# Mutations in a minibinder against an antitoxin

The target is an antitoxin, with the sequence: MKKNNNIQLLGRYIVSDPETCHGKPIFRGTRIFVSDVLEMVAEGMAWETIIEQWHGSITKEVIAEAVRLSSEAFFKHTDEFVLETVAA

The starting binder has the sequence: SASIELGRLLVRLIMKMFGLSEELVKSFLLILKKNDPSYEEKIREKAKENGVSEKTTEEIVEFLAEIRKARLESNQ

Predicted structure:
């Protein structure tokens, strides 16, 4: 049995595992992409409906953390996002 | 990195929520980063310059205020 020592904890509920899904952020203990849930939020889907979509495996607290952590990540890497715009 | 990918997700979220360009969203977030007490006025000015309706502008200001509030609370 292999130990998975490469999981990166991005928050209490959000992780990156380079051995799954190319390291894209997922909700801890699931294979649910943070990007998919935030797309539902962006489309105006009620959070109760989002939770139901995933059979209760994510909660309102988990969705709120996703928004908060994405904002923290933007502010931590601001120079990268400024450079990315210029390079494009 | 996964952290940079999370930051991209915030930008895309706001773009889609309010129908805004990537560059405009980034400019709003940079205003927010400066932690300027007049940030709401500056966001309203930038939104007006870019043709964003007053209704949508107030929705943006409300959302960004929640982001700012969460950021200040986590930095205690």
């Amino acid at each position: 049995m292999k130990k998975n020592n490469n999981i990166q904890l991005l928050g209490r509920y959000i992780v990156s595992d380079p051995e799954t899904c190319h390291g894209k952020p997922i909700f801890r203990g699931t294979r649910i992409f943070v990007s998919d849930v935030l797309e539902m939020v962006a489309e105006g889907m009620a959070w109760e409906t989002i939770i139901e979509q995933w059979h209760g495996s994510i909660t309102k607290e988990v969705i709120a953390e996703a928004v908060r952590l994405s904002s923290e990540a933007f502010f931590k890497h601001t120079d990268e996002f400024v450079l990315e715009t210029v390079a494009a | 990195s996964a952290s940079i990918e999370l930051g991209r997700l915030l930008v895309r979220l706001i773009m889609k929520m309010f129908g805004l360009s990537e560059e405009l969203v980034k400019s709003f977030l940079l205003i927010l980063k400066k932690n300027d007490p007049s940030y709401e006025e500056k966001i309203r000015e930038k939104a007006k310059e870019n043709g964003v309706s007053e209704k949508t502008t107030e929705e943006i200001v409300e959302f960004l205020a929640e982001i700012r509030k969460a950021r200040l609370e986590s930095n205690q």

All structures and binding effects described here are computed predictions, not experimental findings.

## L6F

With L6F installed, the binder is predicted to be inferior to the starting design, which serves as the initial baseline. Leu6, in binder helix 1, rests against target Leu10 and Pro25. Phenylalanine keeps both and reaches target Ile14, Val34, Leu69, Ser70 and Ala73, but binder Ala2, Glu5 and Leu9 lose their packing against target Leu10, Pro25 and Val34, respectively. The ring may make room for itself at its neighbours' expense. Leu6 is retained.

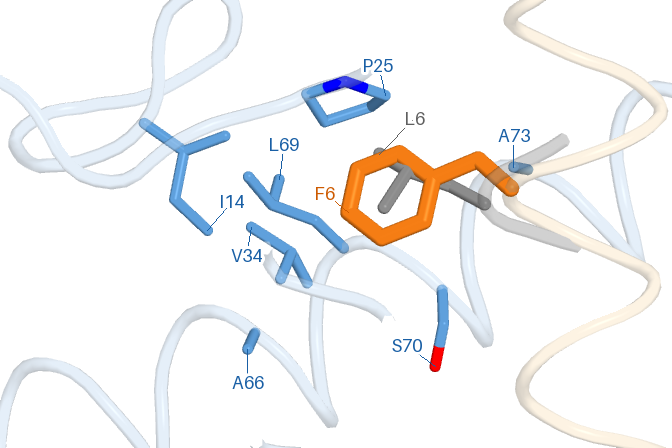
L6F is shown with the old side chain in gray, the new one in orange and target residues, including Ile14, Pro25 and Val34, in blue. Here and below, any dashes link polar atoms that lie close in one sampled model; the description keeps to bonds found in a majority of the models.

## R71V

With R71V, the modelled complex seems about as tightly bound as the baseline. Arg71, in binder helix 4, lies against target Phe75. Valine preserves this contact and adds target Ser71, while binder Leu30 meets target Thr78 and binder Lys33 hydrogen-bonds to the Phe75 backbone. The arginine's charge appears dispensable here, but the mutation is not carried forward.

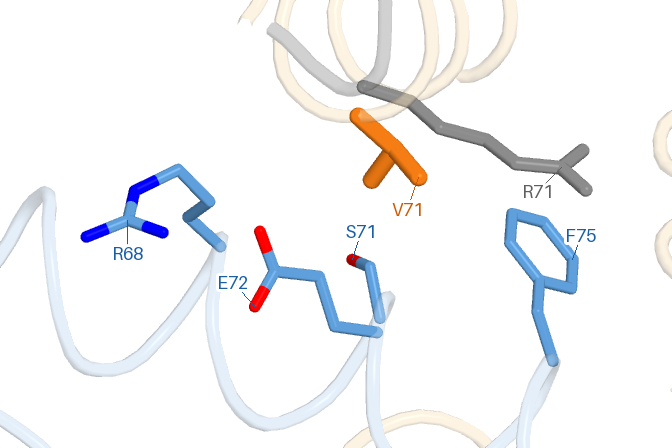
R71V is shown with target Arg68, Ser71, Glu72 and Phe75.

## L9A

In terms of predicted binding, L9A makes the binder inferior to the baseline. Leu9, in binder helix 1, covers target Val34, Ser35 and Leu38, whereas alanine only grazes Leu38. Binder Leu6 and Leu13 pick up contacts with Val34 and Leu38, respectively, but apparently cannot replace the nonpolar surface that Leu9 buries. Leu9 stays.

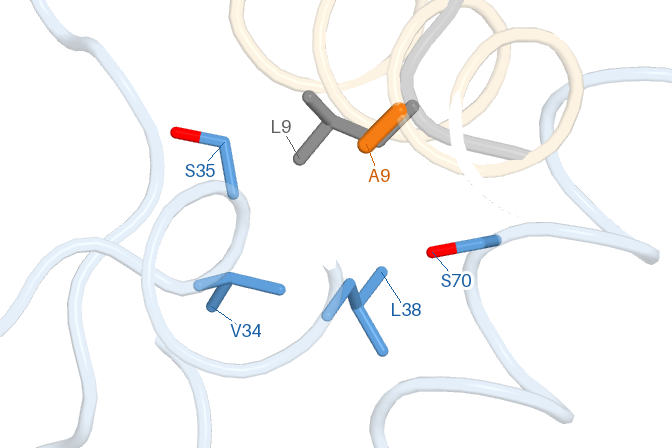
L9A is shown with target Val34, Ser35, Leu38 and Ser70.

## L9S

Consider L9S, which is predicted to worsen binding. In place of the leucine's packing, serine makes only glancing contact with target Ser35, Leu38 and Ser70, and binder Leu13 again meets Leu38. Since alanine and serine both fall short, lost hydrophobic bulk is the likely common cause. The baseline is unchanged.

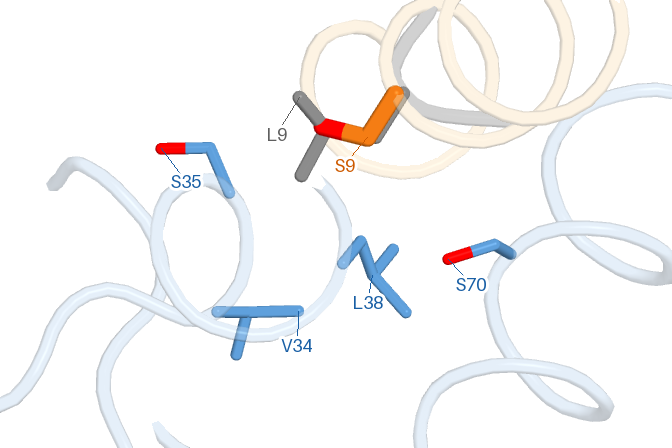
L9S is shown beside target Val34, Ser35, Leu38 and Ser70.

## K26I

Relative to the baseline, K26I does not appreciably alter the predicted association with the target. Lys26, in binder helix 2, hydrogen-bonds to target Thr85 and the backbone of Phe81. Isoleucine instead packs against target Phe74 and Phe81. Elsewhere, binder Ile4 loses Phe81 and binder Leu6 gains target Ser70 and Ala73. The exchange of polar for nonpolar contacts seems to be an even one, and Lys26 is kept.

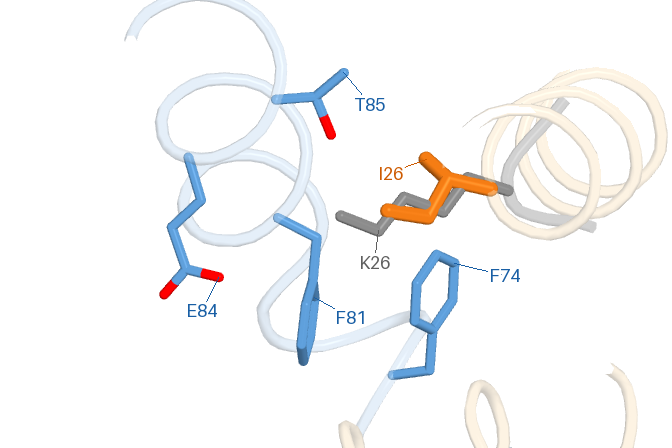
K26I is shown with target Phe74, Phe81, Glu84 and Thr85.

## I4M

If I4M is applied to the binder, binding is expected to stay flat. Ile4, in binder helix 1, contacts target His77 and Phe81, and the longer methionine also reaches Glu80. Binder Lys26 and Leu30 gain packing against target Phe74 and Thr78, respectively. Either side chain apparently covers this patch adequately, and Ile4 remains.

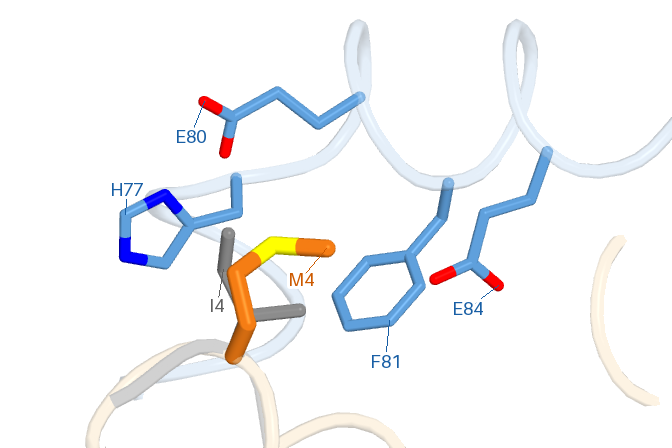
I4M is shown with target His77, Glu80, Phe81 and Glu84.

## S3E/E40K

With S3E/E40K installed, the binder is predicted to be roughly equivalent to the baseline. Ser3, in binder helix 1, packs against target His77 and hydrogen-bonds to it. Glutamate keeps a hydrogen bond, gives up the packing and forms a salt bridge with target Lys76. Binder position 40, in helix 3, makes no lasting target contact with either side chain. The salt bridge may only repay the cost of desolvating its charges, or the two mutations may offset each other. The mutant is not adopted.

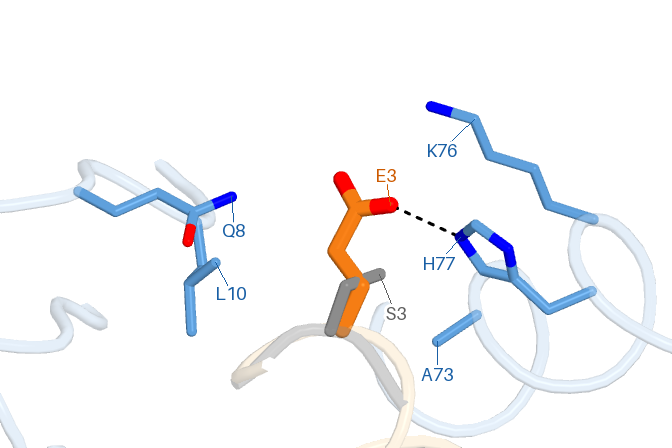
S3E is shown with target Gln8, Leu10, Ala73, Lys76 and His77.

## K33E

With K33E, the modelled complex seems just as tightly bound. Lys33, in binder helix 2, lies along target Phe75 and Thr78 and hydrogen-bonds to the latter. Glutamate keeps the packing without the bond, and binder Ile4 loses target Phe81. Tolerance of a reversed charge suggests that the side chain's aliphatic stem matters more than its tip. Lys33 stays.

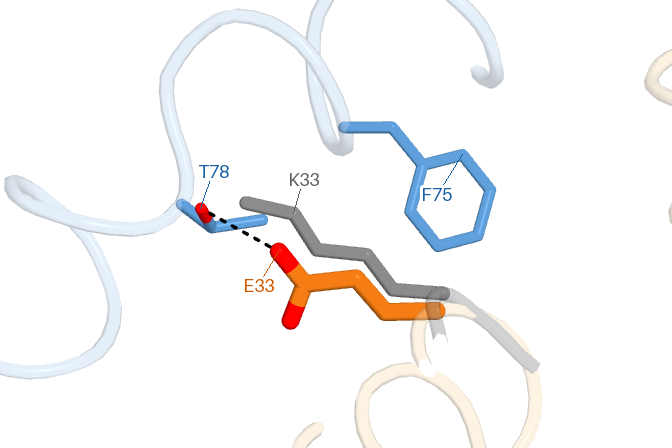
K33E is shown with target Phe75 and Thr78.

## I67Y

In terms of predicted binding, I67Y makes the binder far inferior to the baseline. Ile67, in binder helix 4, sits against target Phe75. The mutant cannot be placed reliably on the target, so no new contacts are available to explain the result. One possibility is that tyrosine is too large for the space. Ile67 is retained.

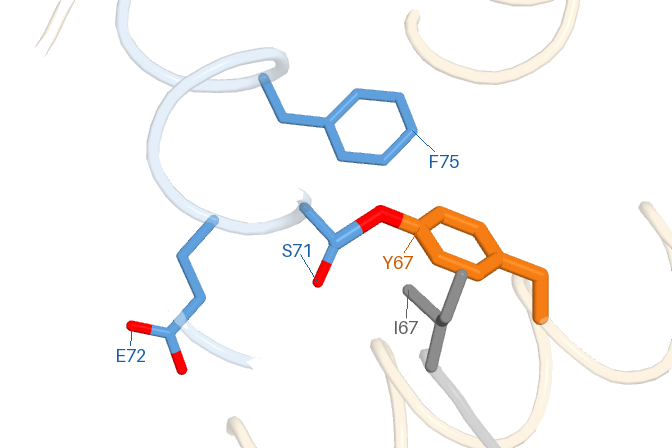
I67Y is shown with target Ser71, Glu72 and Phe75.

## L6I

Consider L6I, which is expected to worsen binding. Isoleucine keeps the leucine's contacts with target Leu10 and Pro25 and adds Leu69, Ser70 and Ala73, so the contacts alone do not account for the decline. Its β-branched shape may suit helix 1 or this site less well. As with L6F, touching more of the target brings no benefit, and Leu6 stays.

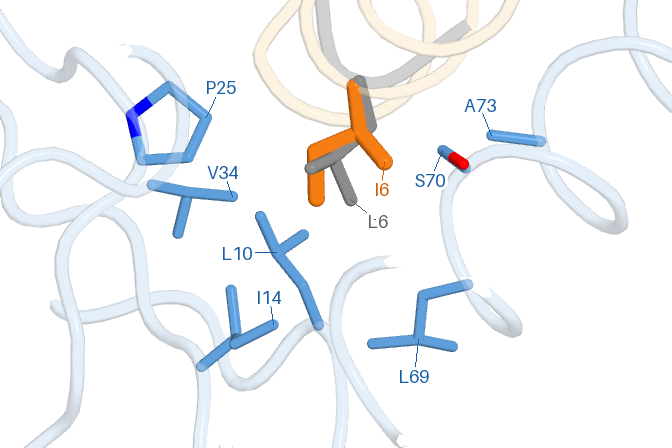
L6I is shown with target residues including Leu10, Pro25, Leu69, Ser70 and Ala73.

## S3E/A70M

Relative to the baseline, S3E/A70M strengthens the predicted association with the target. Binder Glu3 again adds a salt bridge to target Lys76 while maintaining the hydrogen bond to His77. In binder helix 4, Ala70 has no persistent target contact, but methionine extends to target Val67 and Arg68. Binder Ile67 and Ser74 also gain packing against target Ser71 and Glu72, respectively. The neutral result for S3E/E40K points toward Met70 as the source of the gain, although neither mutation is tested alone. This mutant becomes the baseline.

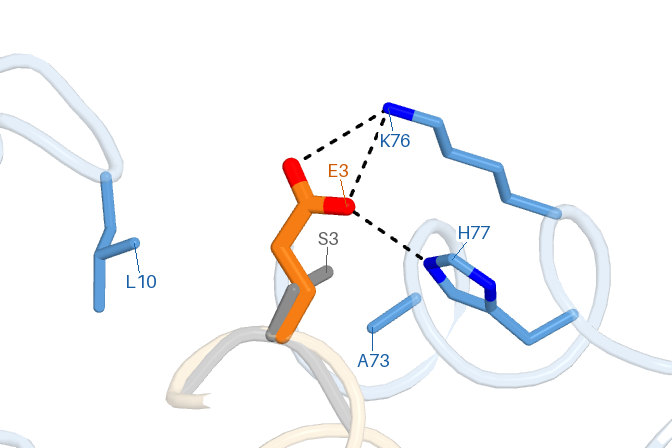
S3E is shown with target Leu10, Ala73, Lys76 and His77.

## L10F

If L10F is applied to the new baseline, binding is predicted to go up. Binder Leu10, in helix 1, rests on target Ser70, Ser71 and Phe74, and phenylalanine engages the same residues. The broader ring probably fills this site more completely and may interact favorably with the Phe74 ring. Binder Lys33 gains a hydrogen bond to the target Phe75 backbone, while binder Met70 and Ser74 lose packing against target Val67 and Glu72, respectively. L10F joins S3E/A70M in the baseline.

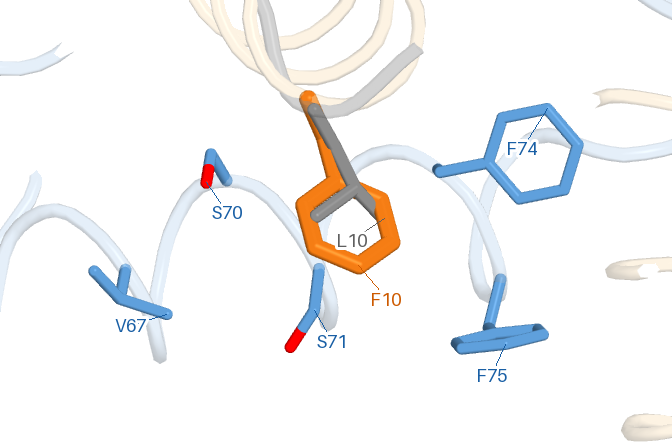
L10F is shown with target Val67, Ser70, Ser71, Phe74 and Phe75.

## K46R

With K46R installed, the binder is expected to be equivalent to the baseline. Neither lysine nor arginine at this position in binder helix 3 consistently touches the target, and the charge is conserved. The hydrogen bond from binder Lys33 to the target Phe75 backbone disappears without evident cost. Lys46 is kept.

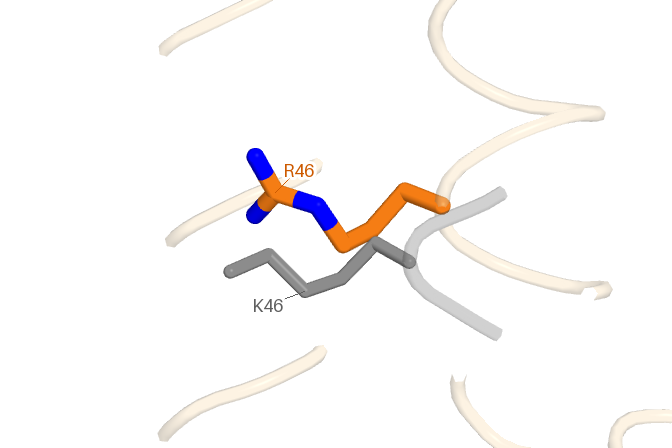
K46R is shown with no target residue near enough to be drawn.

## I4V/R71V

With I4V/R71V, the modelled complex seems more loosely bound. In this baseline, binder Ile4 spans target His77, Glu80 and Phe81, and the shorter valine no longer reaches Glu80. Binder Val71 keeps target Phe75 and adds Glu72, but binder Ser74 loses its hydrogen bond to Glu72. The earlier neutrality of R71V casts suspicion on I4V, but the baseline has since changed and either mutation could contribute. Neither is carried forward.

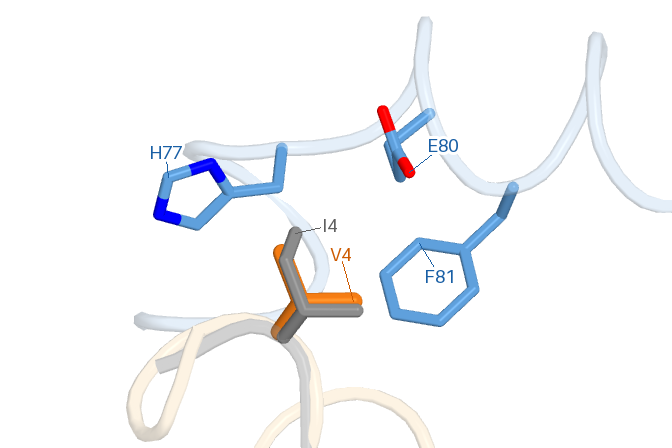
I4V is shown with target His77, Glu80 and Phe81.

## L6I/I67V

In terms of predicted binding, L6I/I67V makes the binder inferior to the baseline. Binder Ile6 again adds target Leu69, Ser70 and Ala73 to the leucine's contacts. Binder Ile67 now only brushes target Val67, Ser71 and Phe75, whereas valine settles against Phe75. Binder Arg8 loses target Phe81, and binder Lys33 loses its bond to the Phe75 backbone. L6I, unfavorable alone, could explain the result, leaving the effect of I67V unresolved. The baseline stands.

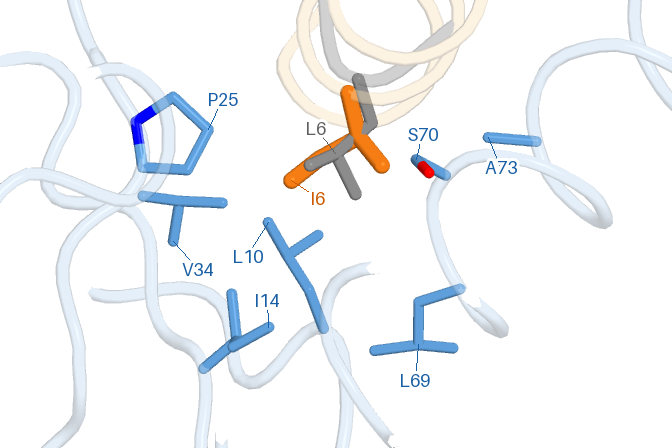
L6I is shown among target residues including Leu10, Ile14, Pro25 and Leu69.

## K26I

Relative to the current baseline, K26I again leaves the predicted association about the same. Binder Lys26 now packs against target Phe81 and forms a salt bridge with Glu84. Isoleucine trades that bridge for contact with target Phe74, while binder Arg8 loses Phe81. The position appears to accept either chemistry in both backgrounds, and Lys26 remains.

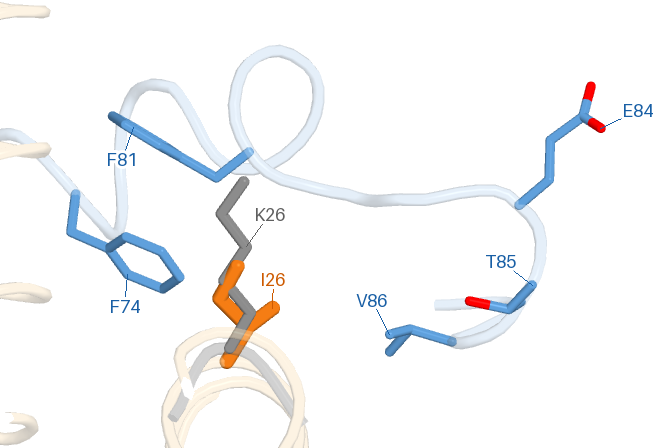
K26I is shown with target Phe74, Phe81, Glu84, Thr85 and Val86.

## F10S/M70Q

Consider F10S/M70Q, which is predicted to worsen binding greatly. Serine at binder position 10 retains target Ser70 but loses Ser71 and Phe74, whereas binder Gln70 contacts target Arg68 as methionine does. Binder Arg8 also loses target Phe81, and binder Ser74 loses its hydrogen bond to target Glu72. Removal of the aromatic ring is the likelier cause, given the result for L10F, but the more polar glutamine may contribute. Phe10 and Met70 are retained.

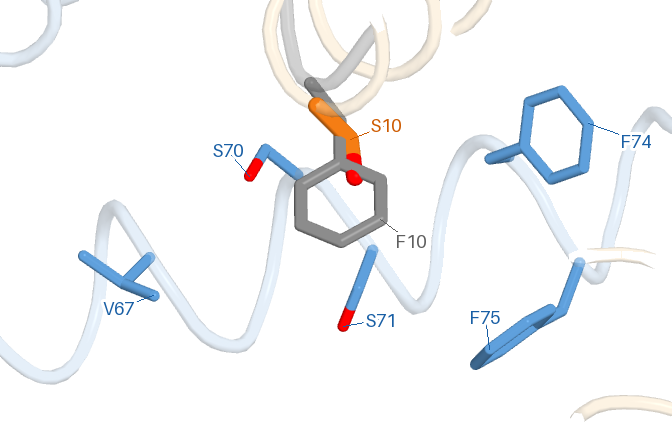
F10S is shown with target Val67, Ser70, Ser71, Phe74 and Phe75.

## D36E

If D36E is applied to the binder, binding is expected to stay flat. Asp36 lies in a binder loop without stable target contact, and glutamate, with the same charge and slightly more reach, makes none either. The bond from binder Lys33 to the target Phe75 backbone is again lost without apparent penalty. Asp36 stays.

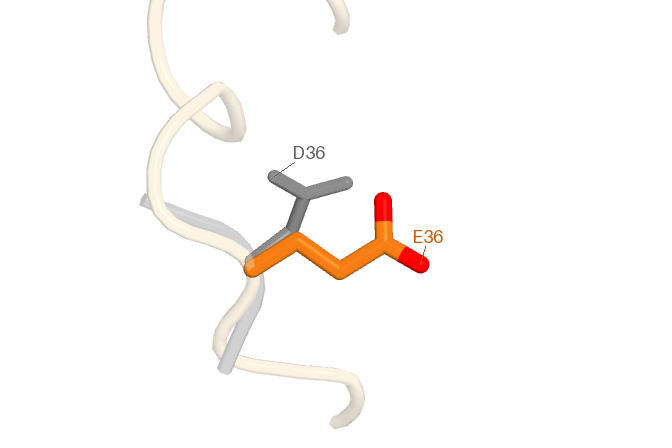
D36E is shown with no target residue close enough to appear.

## G7Q/R71Y

With G7Q/R71Y installed, the binder is predicted to be far inferior to the baseline. Gly7, in binder helix 1, lightly touches target Ser70, Ala73, Phe74 and Phe81. Glutamine presses against target Ala73, Phe74 and His77 and hydrogen-bonds to the backbones of Ala73 and His77. However, binder Glu3 loses its salt bridge to target Lys76, and binder Ile4 and Val11 lose His77 and Phe74, respectively. Binder Tyr71 keeps target Phe75 and adds Glu72. The losses around position 7 suggest that glutamine disturbs the close approach of helix 1, although a cost from tyrosine cannot be excluded. Neither mutation is adopted.

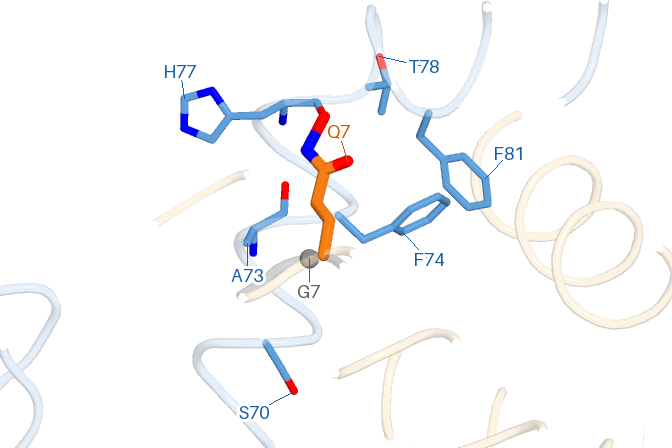
G7Q is shown with target Ser70, Ala73, Phe74, His77, Thr78 and Phe81.

## S3E/L10F/A70M

The best design overall carries S3E/L10F/A70M. It is predicted to bind far better than the starting design, and its interface is modelled with confidence.

Its sequence is: SAEIELGRLFVRLIMKMFGLSEELVKSFLLILKKNDPSYEEKIREKAKENGVSEKTTEEIVEFLAEIRKMRLESNQ

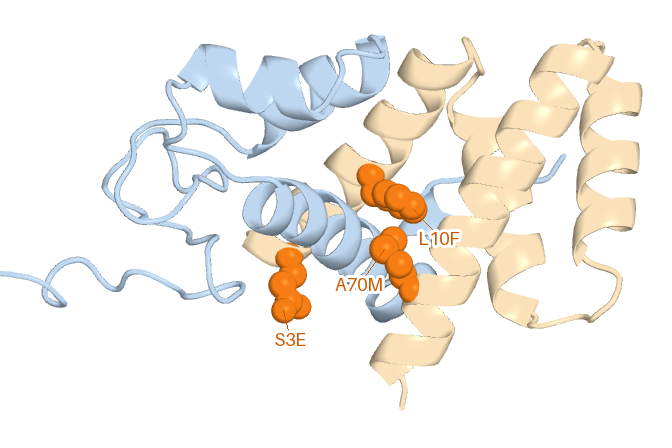
The whole final complex is shown with the target in pale blue, the binder in pale orange and the S3E/L10F/A70M side chains as orange spheres.

The predictions favor a largely hydrophobic face on binder helix 1. Phenylalanine is preferred at position 10, against target Ser70, Ser71 and Phe74. Leucine is preferred at position 9, against target Val34, Ser35 and Leu38, and at position 6, against target Leu10 and Pro25. Position 4 accepts isoleucine or methionine beside target His77 and Phe81. Binder Glu3 and Met70 are favored as a pair, reaching target Lys76 and Arg68, respectively. Binder Leu29, Leu32, Lys33 and Arg71 surround target Phe75, although the two leucines are untested.

The single mutations at binder positions 26, 33 and 71 are tolerated and all leave a side chain that packs against the target, while conservative changes away from the interface, at 36 and 46, offer nothing. The predictions disfavor shrinking binder Leu9, replacing Leu6 with phenylalanine or isoleucine, and especially placing tyrosine at position 67. Evidence from paired mutations also argues, less directly, against a small polar residue at position 10, a shorter side chain at 4 and a bulky replacement for Gly7. Overall, the predictions favor side chains that fill their own site and leave the rest of helix 1 seated against the target.